# Side-chain swaps in a nanobody against a DUF3343 protein

The target, a DUF3343 domain-containing protein from a Cloacimonadota bacterium: MMSLLIFESIHYVMIAEEILKKGNIDYTLVSIPKALAPECGMALKVSCEVKDTITRILENEGIQPLKVFEH

The starting nanobody: QVQLQESGGGLVQAGGSLRLSCTTSGLTSSIQAISWFRQAPGEEREFVGAINVARGSTDYADSVKGRFTISRDNAKNTFYLQMNSLKTEDTAVYYCAALTTRRGGTGKGYTYWGQGTQVTVSS

Predicted starting complex, target first:
Amino acid sequence: MMSLLIFESIHYVMIAEEILKKGNIDYTLVSIPKALAPECGMALKVSCEVKDTITRILENEGIQPLKVFEH
Amino acid sequence: QVQLQESGGGLVQAGGSLRLSCTTSGLTSSIQAISWFRQAPGEEREFVGAINVARGSTDYADSVKGRFTISRDNAKNTFYLQMNSLKTEDTAVYYCAALTTRRGGTGKGYTYWGQGTQVTVSS
Repeated sequence: MMSLLIFESIHYVMIAEEILKKGNIDYTLVSIPKALAPECGMALKVSCEVKDTITRILENEGIQPLKVFEH
Repeated sequence: QVQLQESGGGLVQAGGSLRLSCTTSGLTSSIQAISWFRQAPGEEREFVGAINVARGSTDYADSVKGRFTISRDNAKNTFYLQMNSLKTEDTAVYYCAALTTRRGGTGKGYTYWGQGTQVTVSS
């Protein structure tokens, strides 16, 4: 079960990716349909087991996903 | 896998314009986005703007919105940063960066950096 973290901008995707790398959290950068992310076009795919932990880490860094989808 | 070379930096008077180029080579089909950053002496690197390669959509830092524009020359794998209405505060080394994925736009993201080009805005 995977979660899709969508951000409002490429800049936030890059920051989030760096944070996940530093935390040794497994993720995949994916392209997404325009309907899901009209301006960014990219998202981070992570396992559902770590979604809440990742969201907390990102929020502590001042970064909130625009949307989170289950997959 | 991807190399980036910035060019076009130099000395310009406040109010002037300058266009930077970021020429990409290597496995350029892996590039998902091109971003521009800048760093002044004694400061942390600052985001300037980015373009989504597939969509062509752009995003800019508030400090440069309306003055800077990112564009692409598809035929030459070159991306541009057009800088208008330059201010002394824009003085910095400017870097382009490529966010890549290994294949097909899916996978671990890797960021490759150019070596930078100096922009100096005099009053």

The site includes a helical face of the target (I10, H11, M14, E17), a strand (T28 to S31), a loop (A37 to G41) and the neighboring M42. Initially, the nanobody's framework and CDR1 meet the helix, CDR2 reaches the loop, and CDR3 lies against the strand.

Residues are numbered sequentially along each chain, not by an antibody scheme. Every swap is in the nanobody, and each candidate is built on and compared with the running best. All structures and changes in binding described here come from computation, not experiment.

## L99F + G107R

Predicted affinity decreases sharply with these CDR3 swaps. In the starting design, L99 rests against target L29 and M42, while G107 forms a backbone hydrogen bond with target L29. The candidate cannot be placed reliably on the target. Either larger side chain might crowd the strand.

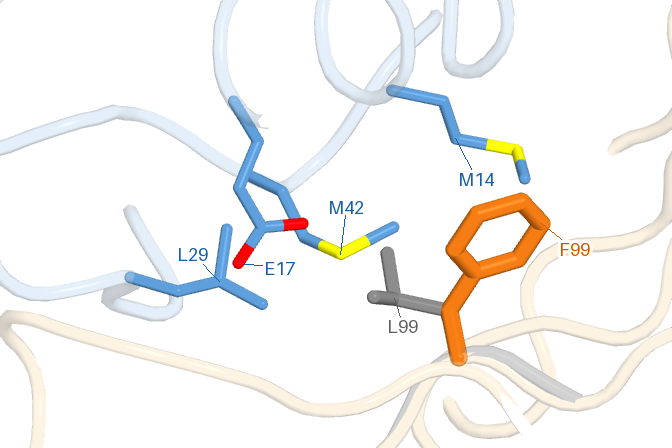
L99F, overlaid on the earlier pose near target M14, E17, L29 and M42, with the old side chain gray, the new one orange and target residues blue. These views use one predicted model apiece and draw its polar contacts as dashes; some don't hold up in repeat predictions, and the text doesn't count them.

## N52R + S57N

This CDR2 pair is expected to reduce affinity. N52 hydrogen-bonds to the backbone of target C40, whereas arginine lies against target I10 and M42 and bonds to target S31. N57 preserves serine's bond to the target E39 backbone. Despite added contacts elsewhere, losing the short polar link to C40 may be the greater cost.

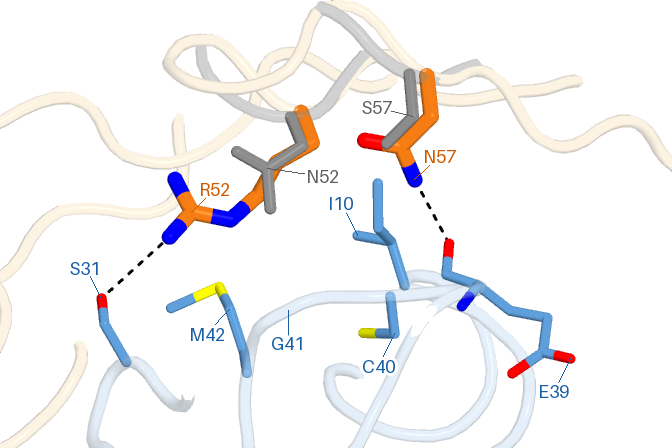
N52R + S57N beside target I10, S31, E39, C40 and M42.

## Q32R + S35A

Predicted affinity increases, and these CDR1 swaps enter the running best. Q32 only grazes target S31 and M42, and arginine similarly grazes target L29 and M42. Position 35 stays against target M14. Alanine may suit that nonpolar neighbor better than serine's hydroxyl does, but neither swap is tested alone.

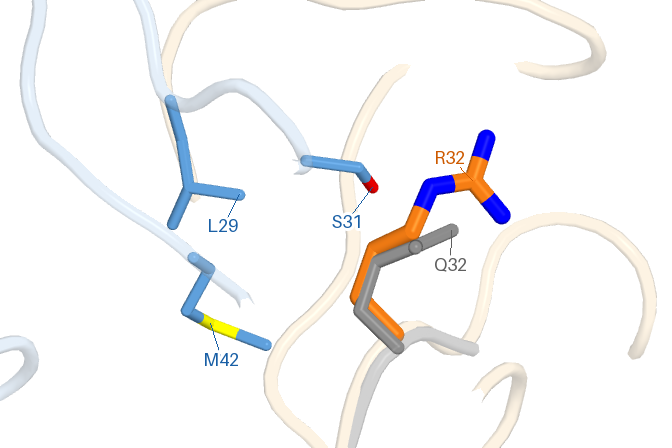
Q32R near target L29, S31 and M42.

## R55I

Isoleucine at this CDR2 position is expected to reduce affinity. R55 hydrogen-bonds to the backbone of target I32, A37 and P38 and lies against target K34 and G41. Isoleucine merely brushes target P38 and G41. It is shorter and has no side-chain hydrogen-bond donors, which probably explains the loss.

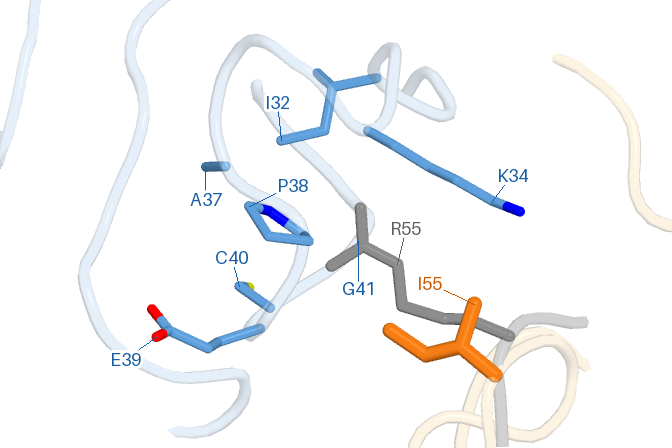
R55I beside target I32, K34, A37, P38 and G41.

## T106S

Removing a methyl group from CDR3 is expected to enhance affinity, so T106S is carried forward. Threonine rests on target V30, while serine only skims target T28, L29 and V30. The lighter contact does not itself explain the gain, though an unbranched residue might let CDR3 settle more comfortably.

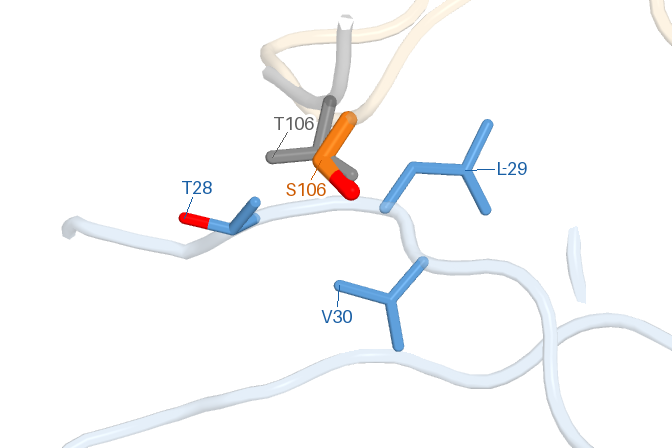
T106S alongside target T28, L29 and V30.

## T28I

Predicted affinity is essentially unchanged, and the swap is not retained. Neither threonine nor isoleucine at this CDR1 position makes lasting contact with the target, so the added hydrophobic surface has no apparent partner.

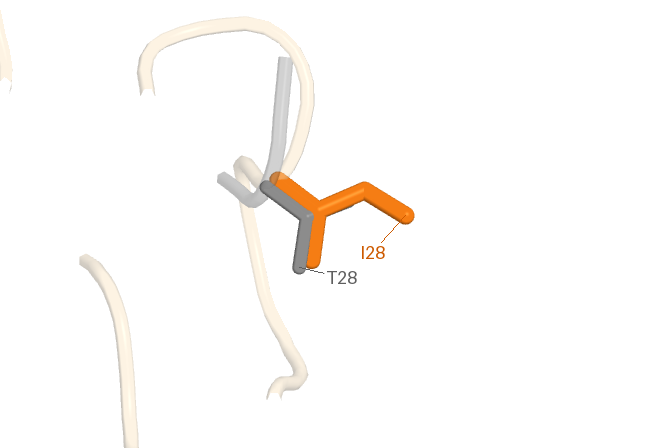
T28I, with no target residue close enough to be drawn.

## S106G + G107Y

A large decrease in predicted affinity follows, and no dependable binding arrangement emerges. In the running best, S106 lightly touches the target strand and G107 bonds to the target L29 backbone. Tyrosine may not fit so near the strand, although glycine at 106 could also loosen CDR3.

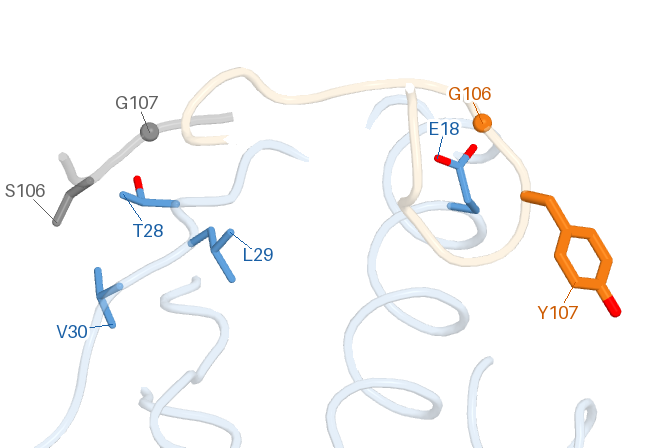
S106G + G107Y, overlaid on the earlier pose near target E18, T28, L29 and V30.

## D59Y + G107R

These swaps are expected to reduce affinity greatly. D59, in CDR2, has only marginal contact with target S9, while G107 lies backbone to backbone with target L29. The candidate's position is too uncertain to assign new contacts. Bulk at 107 is again a plausible cause, but the tyrosine may contribute.

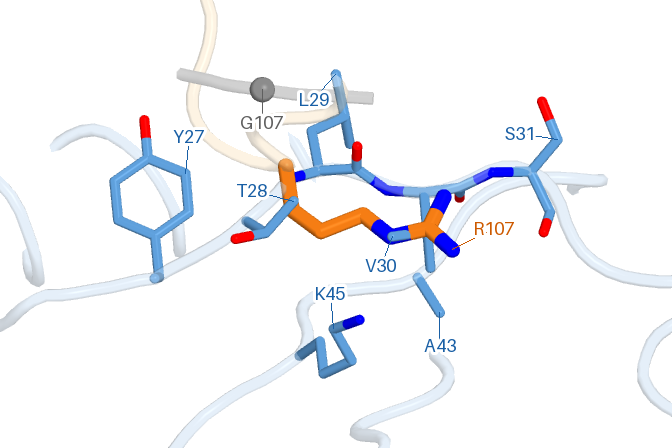
G107R, overlaid on the earlier pose near target Y27 to S31, A43 and K45.

## R32W + R55L

Predicted affinity falls steeply, with no reliable model of the complex. In the running best, R32 now hydrogen-bonds to target S31, and R55 bonds to the backbone of target I32, P33, A37 and P38. Leucine cannot supply those bonds and tryptophan is a poor mimic of arginine, so both swaps may remove polar support.

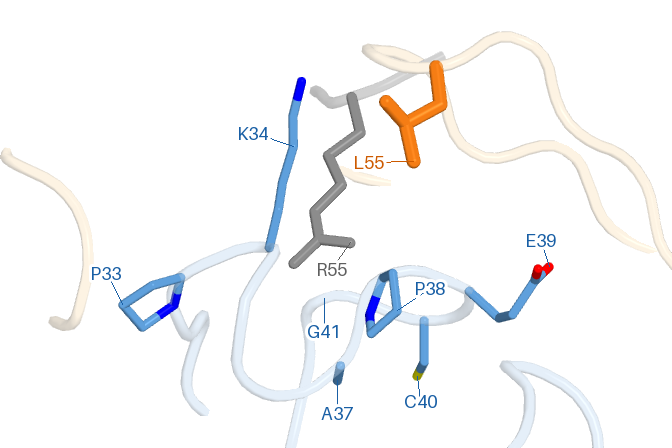
R55L near target P33, K34 and A37 to G41.

## S57Y + G107L

The expected result is a large reduction in affinity. S57 only brushes target E39, and G107 bonds to the target L29 backbone; after the swaps, the nanobody has no well-defined placement. Charged, aromatic and aliphatic replacements at 107 have all accompanied large predicted losses. This suggests a need for glycine, although a second swap is present each time.

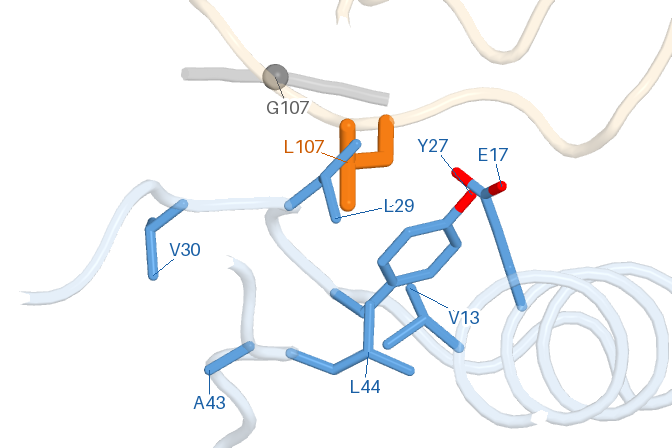
G107L, overlaid on the earlier pose near target V13, E17, Y27, L29 and V30.

## N52M + T111V

Predicted affinity decreases greatly. Methionine gives up N52's bond to target C40 and lies against target I10, G41 and M42. In CDR3, valine turns T111's slight contact with target M14 and E18 into firmer contact with M14. R55 picks up a bond to target C40, but A50 loses target I10 and G109 loses a bond to target Y27. The added nonpolar contact apparently cannot offset the lost polar groups and the disturbance nearby.

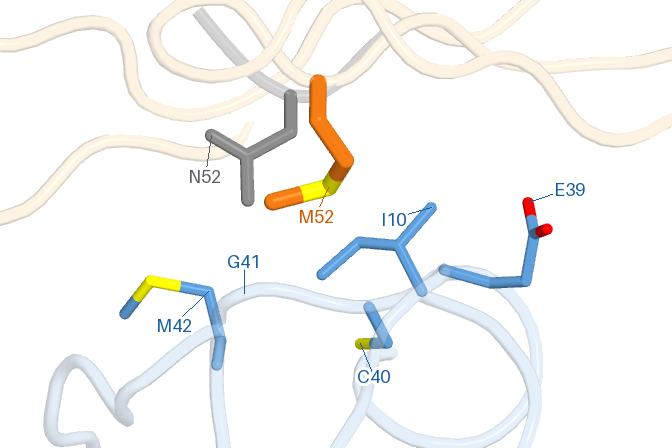
N52M beside target I10 and E39 to M42.

## D59Y + T111S

This pair is expected to reduce affinity substantially. Where D59 grazes target S9, tyrosine contacts target I10, M14 and L29 and hydrogen-bonds to target E17. Position 111 loses its light touch on the helix. The nanobody now sits differently, so tyrosine's contacts belong to another, apparently poorer arrangement rather than adding to the existing one.

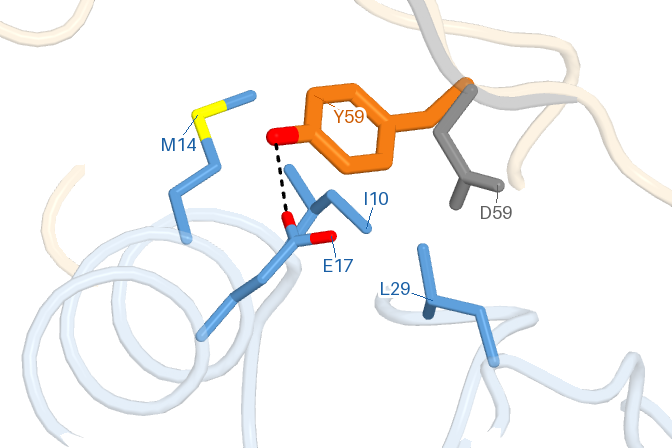
D59Y near target I10, M14, E17 and L29, with the old binder overlaid on the new pose.

## R102S + Y110K

Predicted affinity increases, and both CDR3 swaps join the running best. Position 102 has no persistent target contact before or after. Y110 skims target E17 and K21, while lysine skims target E17, Y27 and L29; its positive charge may suit the acidic E17.

The larger changes are indirect. L99 gains target I10 and M14, and R32 gains target M42. Meanwhile R55 leaves target G41, and both T101's contact and G107's backbone bond with target L29 disappear. CDR3 seems to reseat, with G109 now bonding to target L29, but the gain cannot be assigned to either swap.

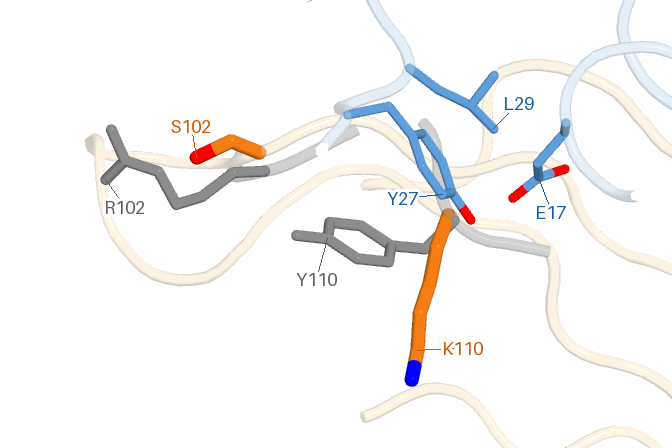
R102S + Y110K with target E17, Y27 and L29, the old binder overlaid on the new pose.

## R32A + G109P

Affinity is predicted to drop sharply. R32 bonds to target S31 and rests on target M42, whereas alanine only grazes target I10. G109 makes backbone hydrogen bonds with target T28 and L29. Proline, which lacks an amide hydrogen, instead presses against target L29, V30 and M42.

The nanobody shifts, losing the bonds from N52 to target C40 and from R55 to target P38. A new salt bridge between framework E44 and target K22 evidently does not compensate.

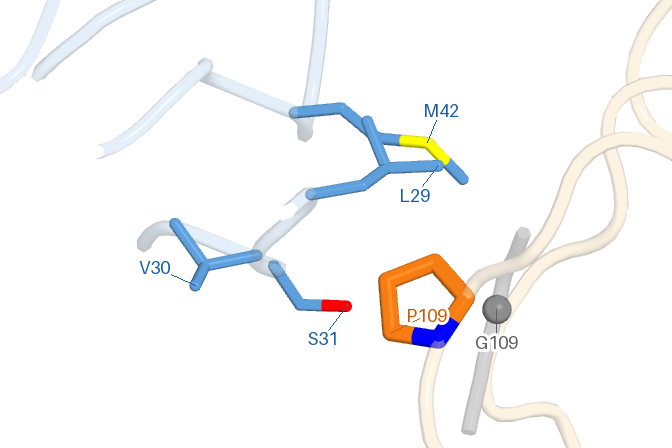
G109P near target L29, V30, S31 and M42, with the old binder overlaid on the new pose.

## G109L

This single swap is expected to reduce affinity greatly, and it leaves the complex without a credible arrangement. Glycine's backbone bonds to target T28 and L29 require a close approach. Leucine, unlike proline, keeps the amide hydrogen, so its bulk or its narrower range of backbone angles is the likelier problem.

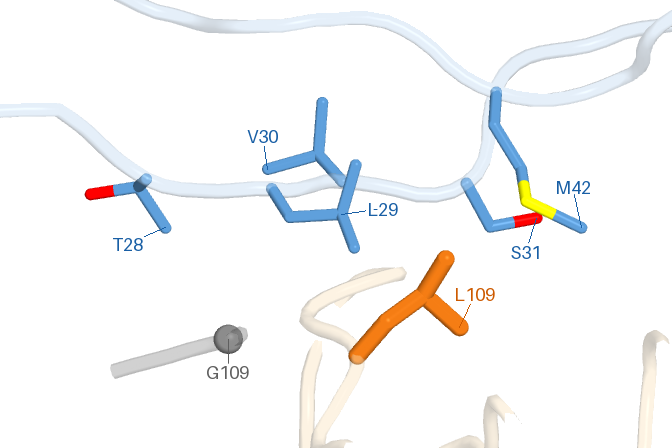
G109L beside target T28 to S31 and M42.

## R32E + I51V

Predicted affinity decreases. Glutamate keeps R32's contact with target M42 but loses the bond to target S31, and valine gives up I51's faint CDR2 contact with target I10. Elsewhere, S57 gains a bond to target E39 while K108 loses one to target Y27. Arginine's reach and hydrogen-bond donors may matter at 32, though the valine could share responsibility.

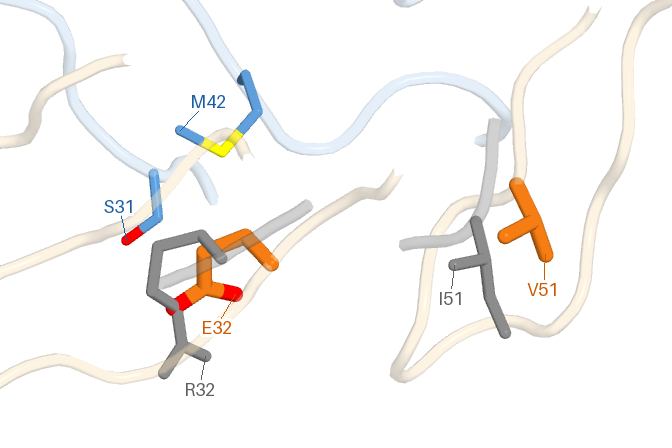
R32E + I51V with target S31 and M42.

## R55I + G109R

A large reduction in affinity is expected, and the candidate cannot be positioned with confidence. Isoleucine removes the group through which R55 bonds to target I32, A37 and P38. Arginine adds a long side chain where G109 meets target T28 and L29. Both positions have already given predicted losses when changed alone, so both probably contribute.

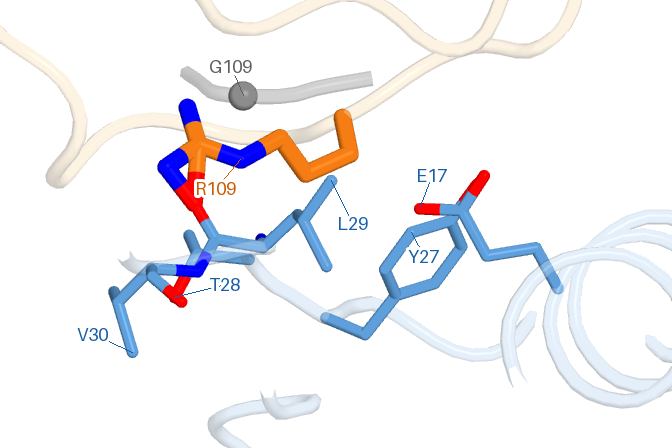
G109R near target E17 and Y27 to V30.

## The overall best design

The overall best carries Q32R + S35A + R102S + T106S + Y110K. Its predicted affinity is far higher than that of the start, and its interface is modelled with confidence.

Final sequence: QVQLQESGGGLVQAGGSLRLSCTTSGLTSSIRAIAWFRQAPGEEREFVGAINVARGSTDYADSVKGRFTISRDNAKNTFYLQMNSLKTEDTAVYYCAALTTSRGGSGKGKTYWGQGTQVTVSS

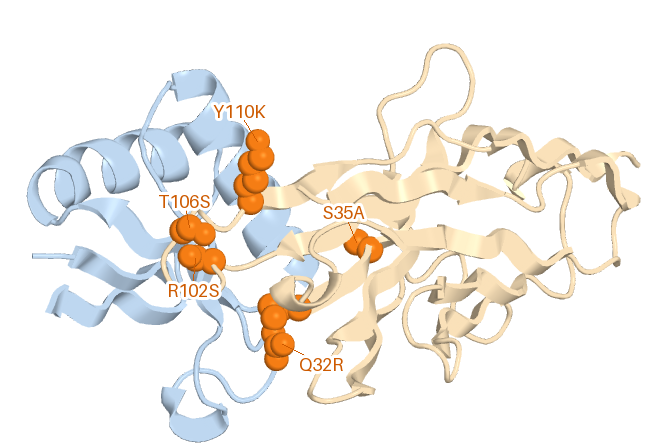
The whole final complex, with the target pale blue, the nanobody pale orange and side chains that differ from the start as orange spheres.

## What this target wants from a binder

The predictions favor nonpolar cover for the target's helical face. Nanobody A33 and A50 meet target I10; A35, F37 and W113 meet target M14; F47 meets target H11; and L99 bridges target I10, M14, L29 and M42.

Around this patch, they favor well-placed polar groups. R55 and N52 bond to the target backbone in and near the loop, R32 to target S31, and T111 to target E17. K108 forms a salt bridge with target D26 and bonds to the target Y27 backbone. Of these residues, only R55 is supported by a swap made alone.

Along the target strand, where T101 rests on target V30, the predictions favor small neighbors in CDR3: glycine at 109, serine over threonine at 106, and probably glycine at 107. They argue against bulk at 107 or 109, against trading the polar groups at 52 and 55 for hydrophobic ones, and against judging a swap by its new contacts without checking what the rest of the interface loses.